# Fitting a minibinder to the sheet of a DUF1330 protein

The site on this bacterial DUF1330 domain-containing protein poses a mixed chemical problem. Its strands display hydrophobic side chains among acidic and basic ones, so a binder has to cover a greasy surface while accommodating charges of both signs.

Target sequence: MTAIVVARIRVTDADKYESYKPLSKQAIEEFGGRYLVRGAAPTTLEGKSDDVRYVVVEFASVEAATKFYDSPGYLRARQAREGASETVIDVVEGV

Starting minibinder, 83 residues: MSKKEIKKKILKKAKKIAKKYEKKFKKKIKKELKKKKEDDDDYPSQLTIFYMEVDGKYYEVYIIQMIDNGKYKIKVFMKEVKR

Predicted starting complex, target first:
């Protein structure tokens, strides 16, 4: 059963955030992640849309997604975005 | 209700919603094919999020419409959430 990592991102320092992007891409690829959504806002069906960007990455399992998140490569990426975004990250299973 | 049965109900509704928004997705793909960027900040995909109650539980459901190897695909994911 596949799983996704869903990142909800409000960028607060765009220049600093640029350093995060290649580091995160490298870490994602190392753990077999596949981008499904990269930086898009969702279609709002009800209510007011926000400025939150979504990044969705598919992994082979919840375990694989967790190993990616805990990896040294992603730790380096997290450090690069520190103070540059308001970020919420979830692991979500497939239907 | 079993998790398998819950997933079936969610998938059925997600497919109906995906069909409803298929035109919007195709329009987005046309637009993105006219813009070519070197970085991969925007992939040719459409994300839709909706909420659904099944068997007394509340779910946040993700619909991703995408082109994969030239073929249209829909992927569906869910997370139980509090109301």
């Amino acid at each position: 059963m596949t799983a996704i990592v869903v990142a909800r991102i409000r960028v607060t320092d765009a220049d600093k955030y640029e350093s995060y992007k290649p580091l995160s891409k490298q870490a994602i690829e190392e753990f077999g992640g596949r981008y499904l959504v990269r930086g898009a806002a969702p279609t709002t069906l009800e209510g007011k849309s926000d400025d939150v960007r979504y990044v969705v990455v598919e992994f082979a399992s919840v375990e694989a997604a967790t190993k990616f998140y805990d990896s040294p490569g992603y730790l380096r990426a997290r450090q690069a975005r520190e103070g540059a975004s308001e970020t919420v990250i979830d692991v979500v299973e497939g239907v | 209700m079993s998790k398998k049965e819950i997933k079936k109900k969610i998938l059925k509704k997600a497919k109906k919603i995906a069909k409803k928004y298929e035109k919007k997705f195709k329009k987005k793909i046309k637009k993105e094919l006219k813009k070519k960027k070197e970085d991969d900040d925007d992939y040719p995909s459409q994300l839709t999020i909706f909420y659904m109650e099944v068997d007394g539980k509340y779910y946040e459901v993700y619909i991703i419409q995408m082109i994969d190897n030239g073929k249209y695909k829909i992927k569906v994911f869910m997370k139980e959430v509090k109301r």

All structures and binding effects here are computed, and none has been tested experimentally. Each trial puts mutations into the best binder so far, the incumbent, and is compared with it.

## Trial 1: K7L/S45D/I64F

Binder Lys7 and Ser45 hydrogen-bond to the target backbone at Gly94 and Leu36, while Ile64 rests on target Leu36, Val37 and Val56. Given these mutations, the binder is predicted to bind far worse.

Phe64 additionally reaches target Ile4, but both hydrogen bonds disappear, as does binder Val76's backbone pairing with target Val95. The extra bulk probably cannot repay those losses.

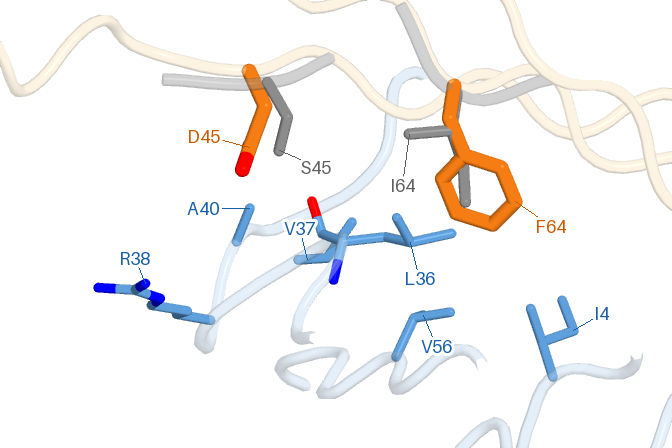
I64F and S45D, with old side chains gray and new ones orange, near target Leu36, Val37 and Val56 in blue. Each close-up shows one of several predicted models, with close polar atoms joined by dashes; only those that persist from model to model count as bonds in the text.

## Trial 2: K24M/L47I/K79Y

Binder Lys24 grazes target Thr43, Leu47 pairs backbones with that threonine, and Lys79 forms a salt bridge with target Asp90. As modeled, this set likely disfavors complex formation.

Ile47 still meets target Pro42 and Tyr54 but loses the pairing, and Tyr79 cannot form the bridge. Either loss could contribute.

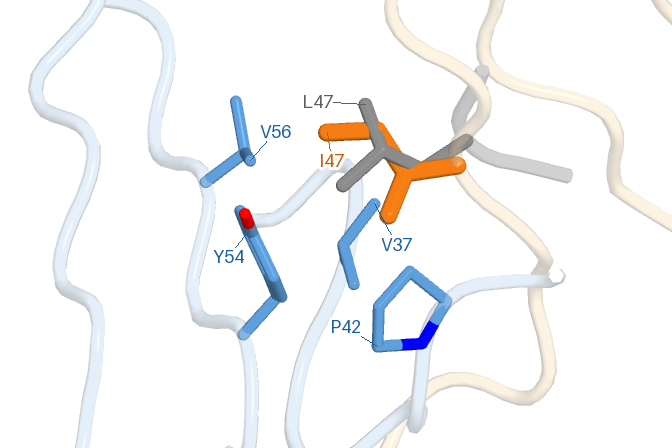
L47I beside target Val37, Pro42 and Tyr54.

## Trial 3: D40A/Q46N/Y62M/M78H

Binder Asp40 skims target Arg38, and Gln46 hydrogen-bonds to target Thr43. Tyr62 contacts target Val6, Arg8 and Val92, while Met78 pairs backbones with target Glu93. The predicted effect is to weaken binding.

Met62 retains only target Val6, and the hydrogen bonds from positions 46 and 78 vanish, suggesting a looser fit across the sheet.

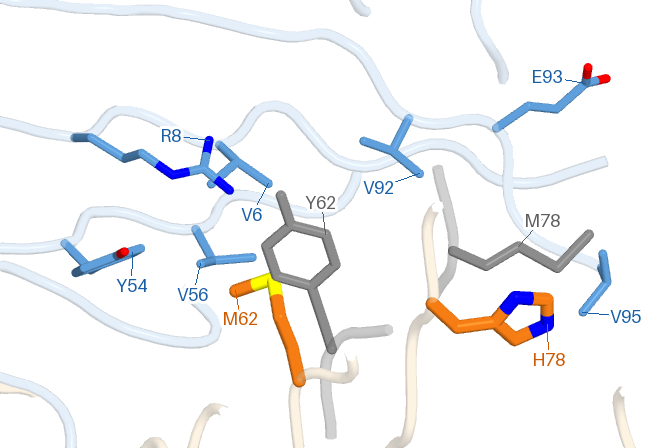
Y62M and M78H near target Val6, Val92 and Glu93.

## Trial 4: Y21I/D42L/Y43F/V76L

Binder Tyr21 covers target Thr43 and Leu45, while Asp42, Tyr43 and Val76 lie by target Arg38, Tyr35 and Val95, respectively. With these mutations, the binder is expected to bind about as well.

Leu76 preserves the backbone pairing. Ile21 loses contact, perhaps offset by Leu42 and Phe43 settling against target Arg38 and Arg34. The starting design remains the incumbent.

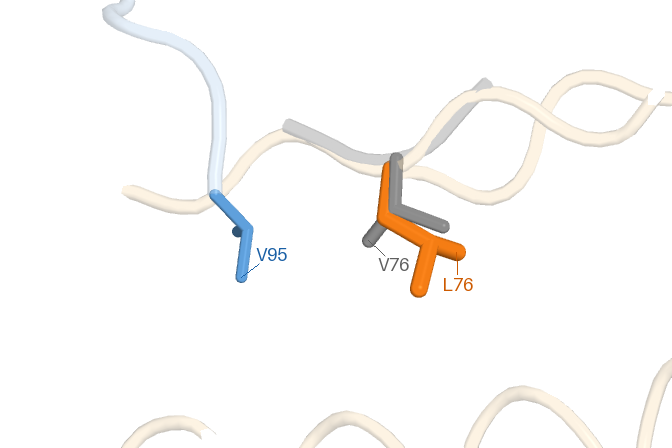
V76L beside target Val95.

## Trial 5: K3R/Y62F/F77Y

Binder Lys3 bridges to target Glu93, Tyr62 hydrogen-bonds to target Arg8, and Phe77 lies against target Ile4, Leu36, Glu93 and Gly94. The combination is predicted to favor complex formation, and it becomes the incumbent.

Arg3 keeps the bridge, and binder Lys7 adds another to the same glutamate. Phe62 gives up the hydrogen bond but still covers target Val6 and Val92. Tyr77 gains contact with target Ala3 and a hydrogen bond to target Glu58. Adding polar contacts around intact aromatic packing may explain the gain, though no single mutation can be credited.

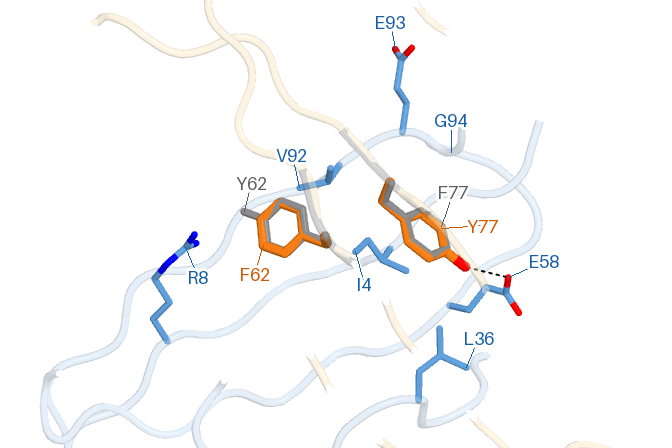
F77Y and Y62F near target Ile4, Arg8, Glu58 and Val92.

## Trial 6: Y21L/Y43P/Q46M/E53D

In the incumbent, Tyr21 touches target Leu45, Gln46 grazes target Thr43, and Tyr43 and Glu53 have no stable partner. These mutations are predicted to strengthen binding, and all are carried forward.

Leu21 stays on target Leu45, Pro43 meets target Leu36, and Met46 and Asp53 remain peripheral. Proline might also stiffen the binder's loop, but its effect is not isolated.

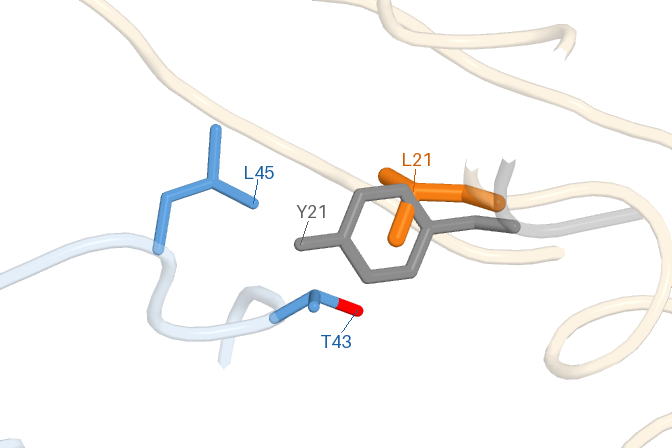
Y21L beside target Thr43 and Leu45.

## Trial 7: M66Q/Y77M/M78R

Binder Met66 and Tyr77 share target Leu36, and Met78 lies along target Glu93 and Val95. Given this set, the binder is expected to bind much worse.

Arg78 gains a salt bridge to target Glu93, but Gln66 and Met77 largely abandon the leucine, and binder Phe62 loses target Val92. Uncovering hydrophobic surface plausibly outweighs the new charge pair.

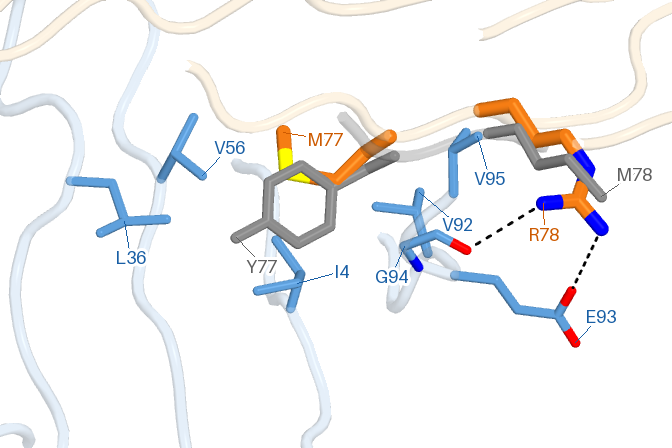
Y77M and M78R near target Ile4, Leu36 and Glu93.

## Trial 8: R3H/D68Y/K79I

Binder Arg3, Asp68 and Lys79 form salt bridges with target Glu93, Arg34 and Asp90, respectively. These replacements are predicted to disfavor complex formation strongly.

Tyr68 hydrogen-bonds to the arginine and Ile79 stays in contact, yet all these bridges are gone. Mere contact appears a poor substitute for complementary charge.

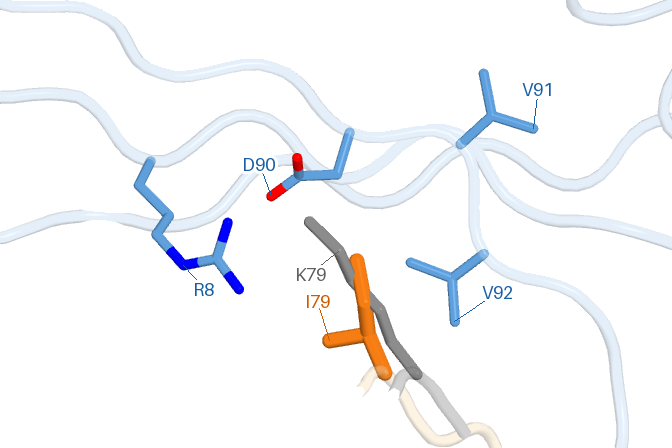
K79I beside target Asp90 and Val92.

## Trial 9: F62Q/V76L/K79H

Binder Phe62 covers target Val6 and Val92, Val76 pairs with target Val95, and Lys79 bridges to target Asp90. The expected effect is to weaken binding greatly.

Gln62 leaves both valines, and the pairing and bridge disappear. Since V76L is tolerated in trial 4, the other mutations are likelier causes.

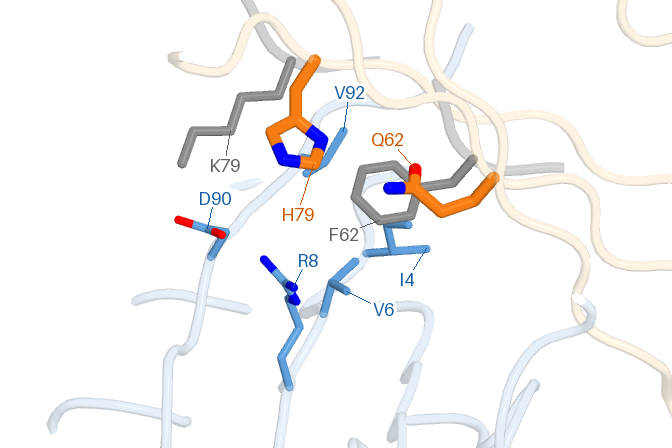
K79H and F62Q near target Val6, Asp90 and Val92.

## Trial 10: P43V/L47F/F62Y

Binder Pro43 touches target Leu36, Leu47 sits on target Pro42 and Tyr54, and Phe62 spans target Val6 and Val92. So mutated, the binder is predicted to bind worse.

Phe47 spreads further and Tyr62 regains its bond to target Arg8, but Val43 makes little contact and binder Ile64 loses target Val37 and Val56. The larger residue at 47 may prop the surfaces apart.

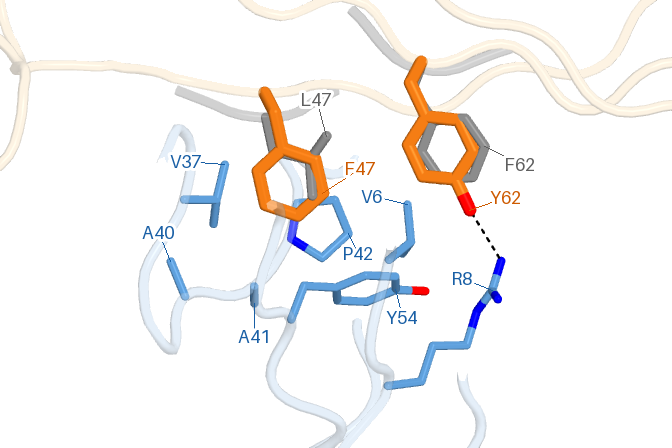
L47F and F62Y near target Arg8, Val37, Pro42 and Tyr54.

## Trial 11: R3F/M46N/L47A/Y77N

Binder Arg3 bridges to target Glu93, and Met46 skims target Thr43. Leu47 covers target Pro42 and Tyr54, and Tyr77 covers target Ile4 and Leu36. This set is expected to disfavor complex formation severely.

The binder cannot be placed reliably, so its new contacts are unknown. Shrinking both 47 and 77 plausibly removes too much packing.

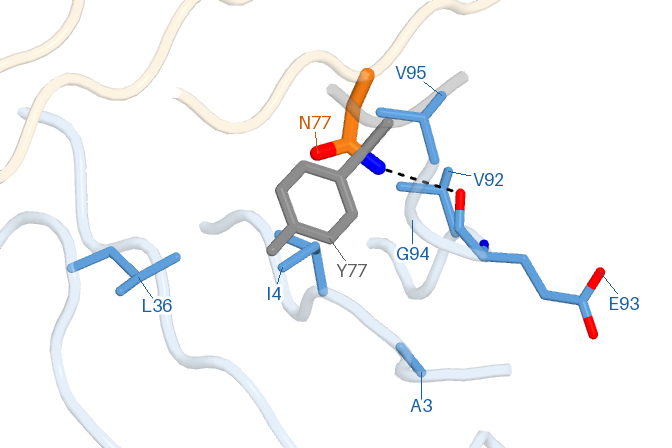
Y77N with target Ile4, Leu36 and Glu93.

## Trial 12: L47M/E60A/F62M/D68S

Binder Leu47 and Phe62 cover the target patches around Pro42 and Val6, while Glu60 and Asp68 bridge to target Arg8 and Arg34. The modeled effect is to weaken binding.

Met47 keeps its backbone pairing, and Met62 trades target Val92 for Val56. Ala60 and Ser68 leave both arginines without their bridges, probably part of the cost.

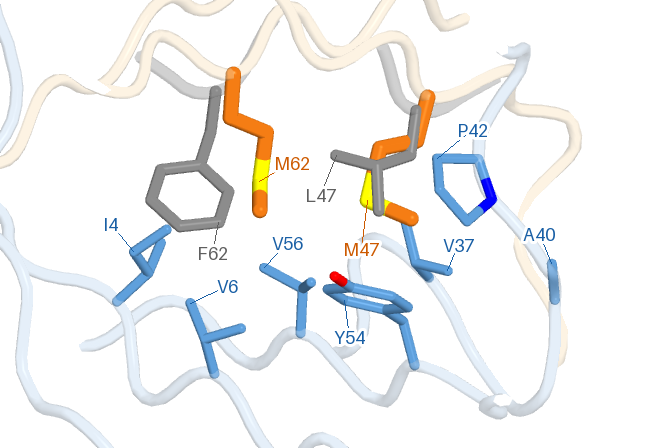
L47M and F62M near target Val6, Pro42, Tyr54 and Val56.

## Trial 13: R3L/E60K/D68N

Binder Arg3, Glu60 and Asp68 complement the charges of target Glu93, Arg8 and Arg34. With these substitutions, the binder is expected to bind less well.

Each bridge is lost. Lys60 hydrogen-bonds to target Tyr54 but brings positive charge close to target Arg8, where repulsion would be expected.

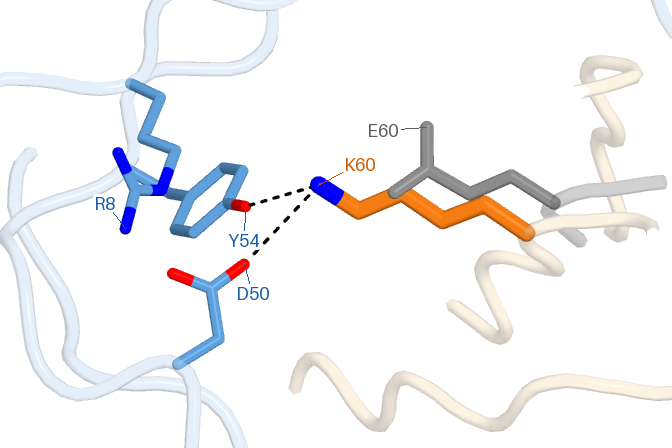
E60K beside target Arg8, Asp50 and Tyr54.

## Trial 14: I17Y/K75R/M78H

Binder Ile17 brushes target Leu45, Lys75 bridges to target Glu58, and Met78 pairs backbones with target Glu93. Modeled together, the mutations likely disfavor complex formation by a wide margin.

Tyr17 gains contact and Arg75 keeps the bridge, but His78 loses the pairing, as in trial 3. Binder Lys7 also releases target Glu93 and Gly94, suggesting a disturbed hold on the target's terminal strand.

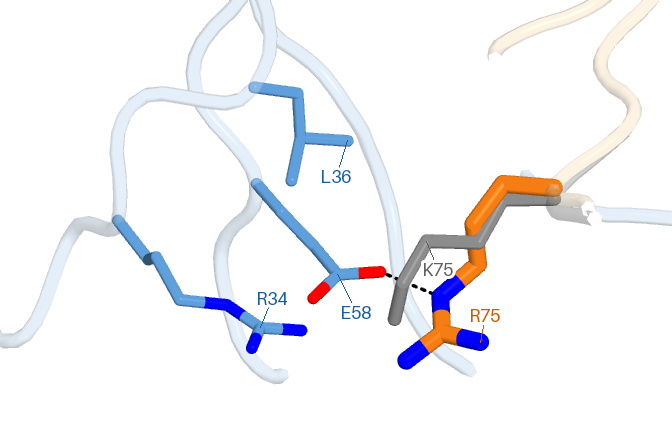
K75R near target Arg34, Leu36 and Glu58.

## Trial 15: L47E/F62D/D68Y/K79N

Binder Leu47 and Phe62 shield target Pro42, Tyr54, Val6 and Val92, while Asp68 and Lys79 bridge to target Arg34 and Asp90. The predicted effect is to weaken binding sharply.

No dependable binding geometry emerges. Burying carboxylates against nonpolar surface is costly, which may compound the removal of the bridging charges.

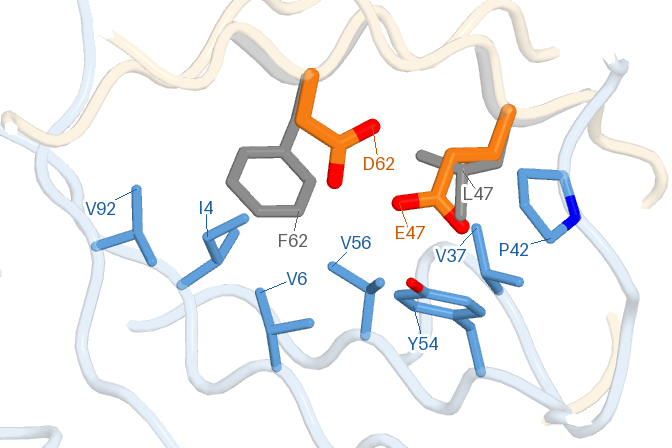
L47E and F62D, laid onto the incumbent's pose, near target Val6, Pro42, Tyr54 and Val92.

## Trial 16: D42Y/F50Y/F62L/D68E

Binder Asp42 and Phe50 graze target Arg38 and Leu45. Phe62 spans target Val6 and Val92, and Asp68 bridges to target Arg34. Given these mutations, the binder is predicted to bind worse.

Tyr42 gains packing and Tyr50 changes little, but Leu62 misses target Val92. Glu68 keeps its bridge while approaching the like-charged target Glu58. Either drawback could outweigh the added loop contact.

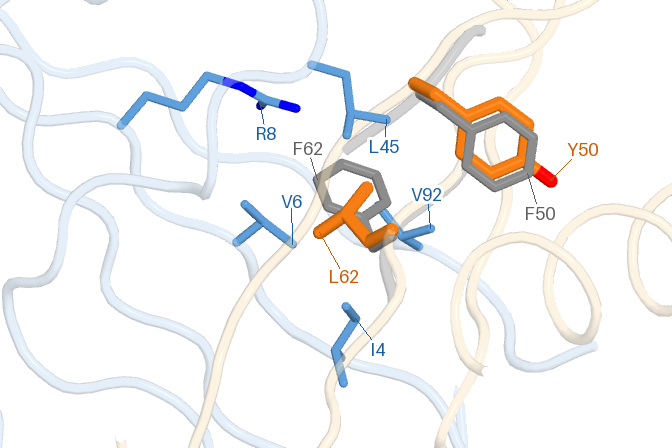
F62L and F50Y near target Val6, Leu45 and Val92.

## Trial 17: E60D/F62I/M78L

Binder Glu60 bridges to target Arg8, Phe62 covers target Val6 and Val92, and Met78 pairs with target Glu93. This combination is expected to disfavor complex formation.

Asp60 holds the bridge, but Ile62 loses target Val92 and Leu78 loses the pairing. Binder Arg3 and Lys7 also release target Glu93. Shape seems to matter as well as hydrophobicity.

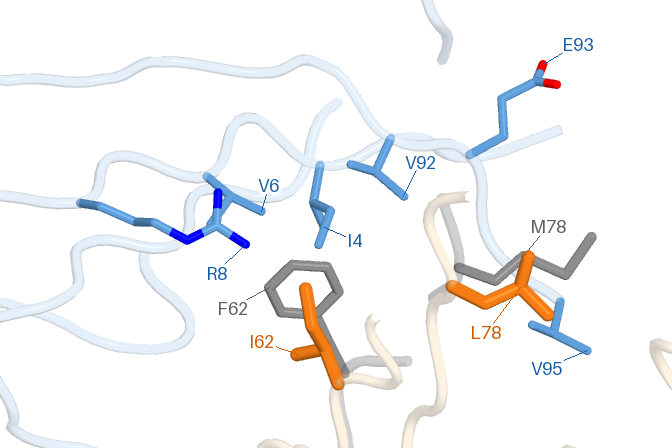
M78L and F62I near target Val6, Val92, Glu93 and Val95.

## Trial 18: K24E/D42R/E60D

Binder Lys24 leans on target Thr43, Asp42 skims target Arg38, and Glu60 bridges to target Arg8. The computed effect is to weaken binding.

Glu24 pulls back, and here the shorter Asp60 fails to bridge. Arg42 lies against target Tyr35 and Arg38, although its charge may suit that basic neighborhood poorly.

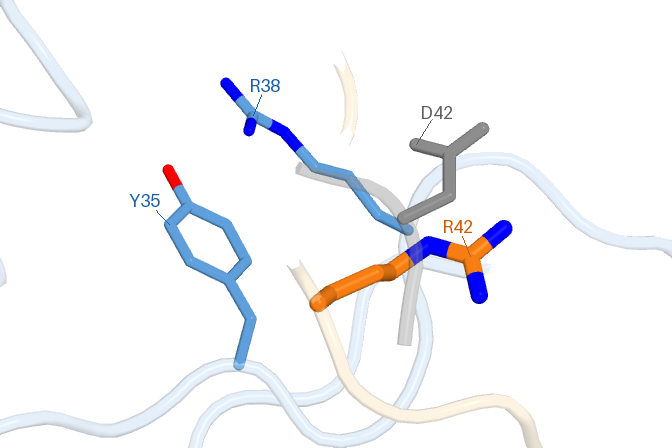
D42R beside target Tyr35 and Arg38.

## Trial 19: D41E/I64V/Y77F

Binder Asp41 bridges to target Lys25 and Arg38, Ile64 covers target Leu36, Val37 and Val56, and Tyr77 hydrogen-bonds to target Glu58. With this set, the binder is predicted to bind about the same, so the incumbent stays.

Glu41 keeps only the lysine bridge, Val64 loses target Val56, and Phe77 retains its packing without the hydrogen bond. The ring at 77 probably matters more than its hydroxyl.

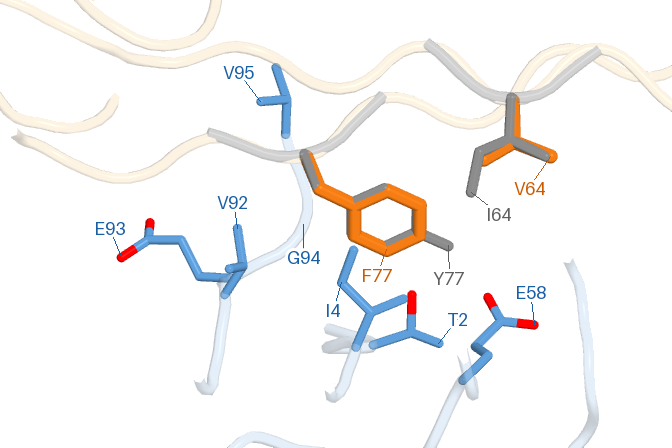
Y77F and I64V near target Ile4, Glu58 and Glu93.

## What this target wants from a binder

The best design combines K3R/Y62F/F77Y with Y21L/Y43P/Q46M/E53D and is predicted to bind far better than the start.

Final sequence: MSRKEIKKKILKKAKKIAKKLEKKFKKKIKKELKKKKEDDDDPPSMLTIFYMDVDGKYYEVFIIQMIDNGKYKIKVYMKEVKR

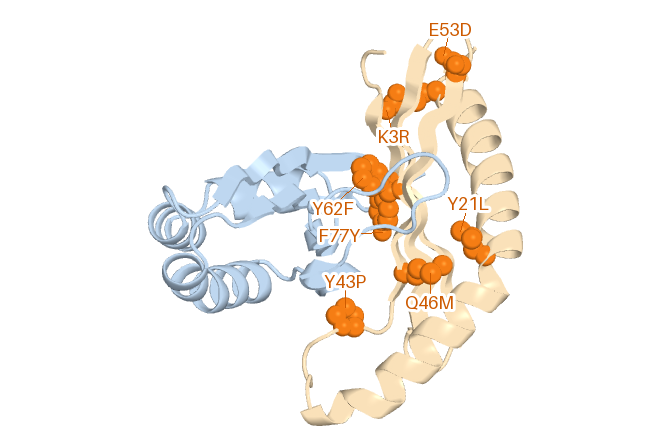
The final complex, with the target pale blue, the binder pale orange and side chains that differ from the start as orange spheres.

The predictions favor a closely fitted hydrophobic center. Binder Phe62 spans target Val6 and Val92, tyrosine or phenylalanine at 77 covers target Ile4 and Leu36, and binder Leu47 fits target Pro42 and Tyr54. Binder Met66 and isoleucine or valine at 64 complete the cover over target Leu36. Alongside, binder positions 47, 76 and 78 pair backbones with target Thr43, Val95 and Glu93, with methionine favored at 78.

Around that center, the predictions favor complementary charges: binder Glu60 and Asp68 opposite target Arg8 and Arg34, binder Arg3 and Lys7 opposite target Glu93, and binder Lys75 and Lys79 opposite target Glu58 and Asp90.

Because the mutations come in groups, each preference is an inference. Taken together, the predictions argue against nonaromatic residues at 62 or 77, reshaping the leucine at 47, neutralizing or reversing the surrounding charges, and adding side-chain contact at the expense of backbone pairing.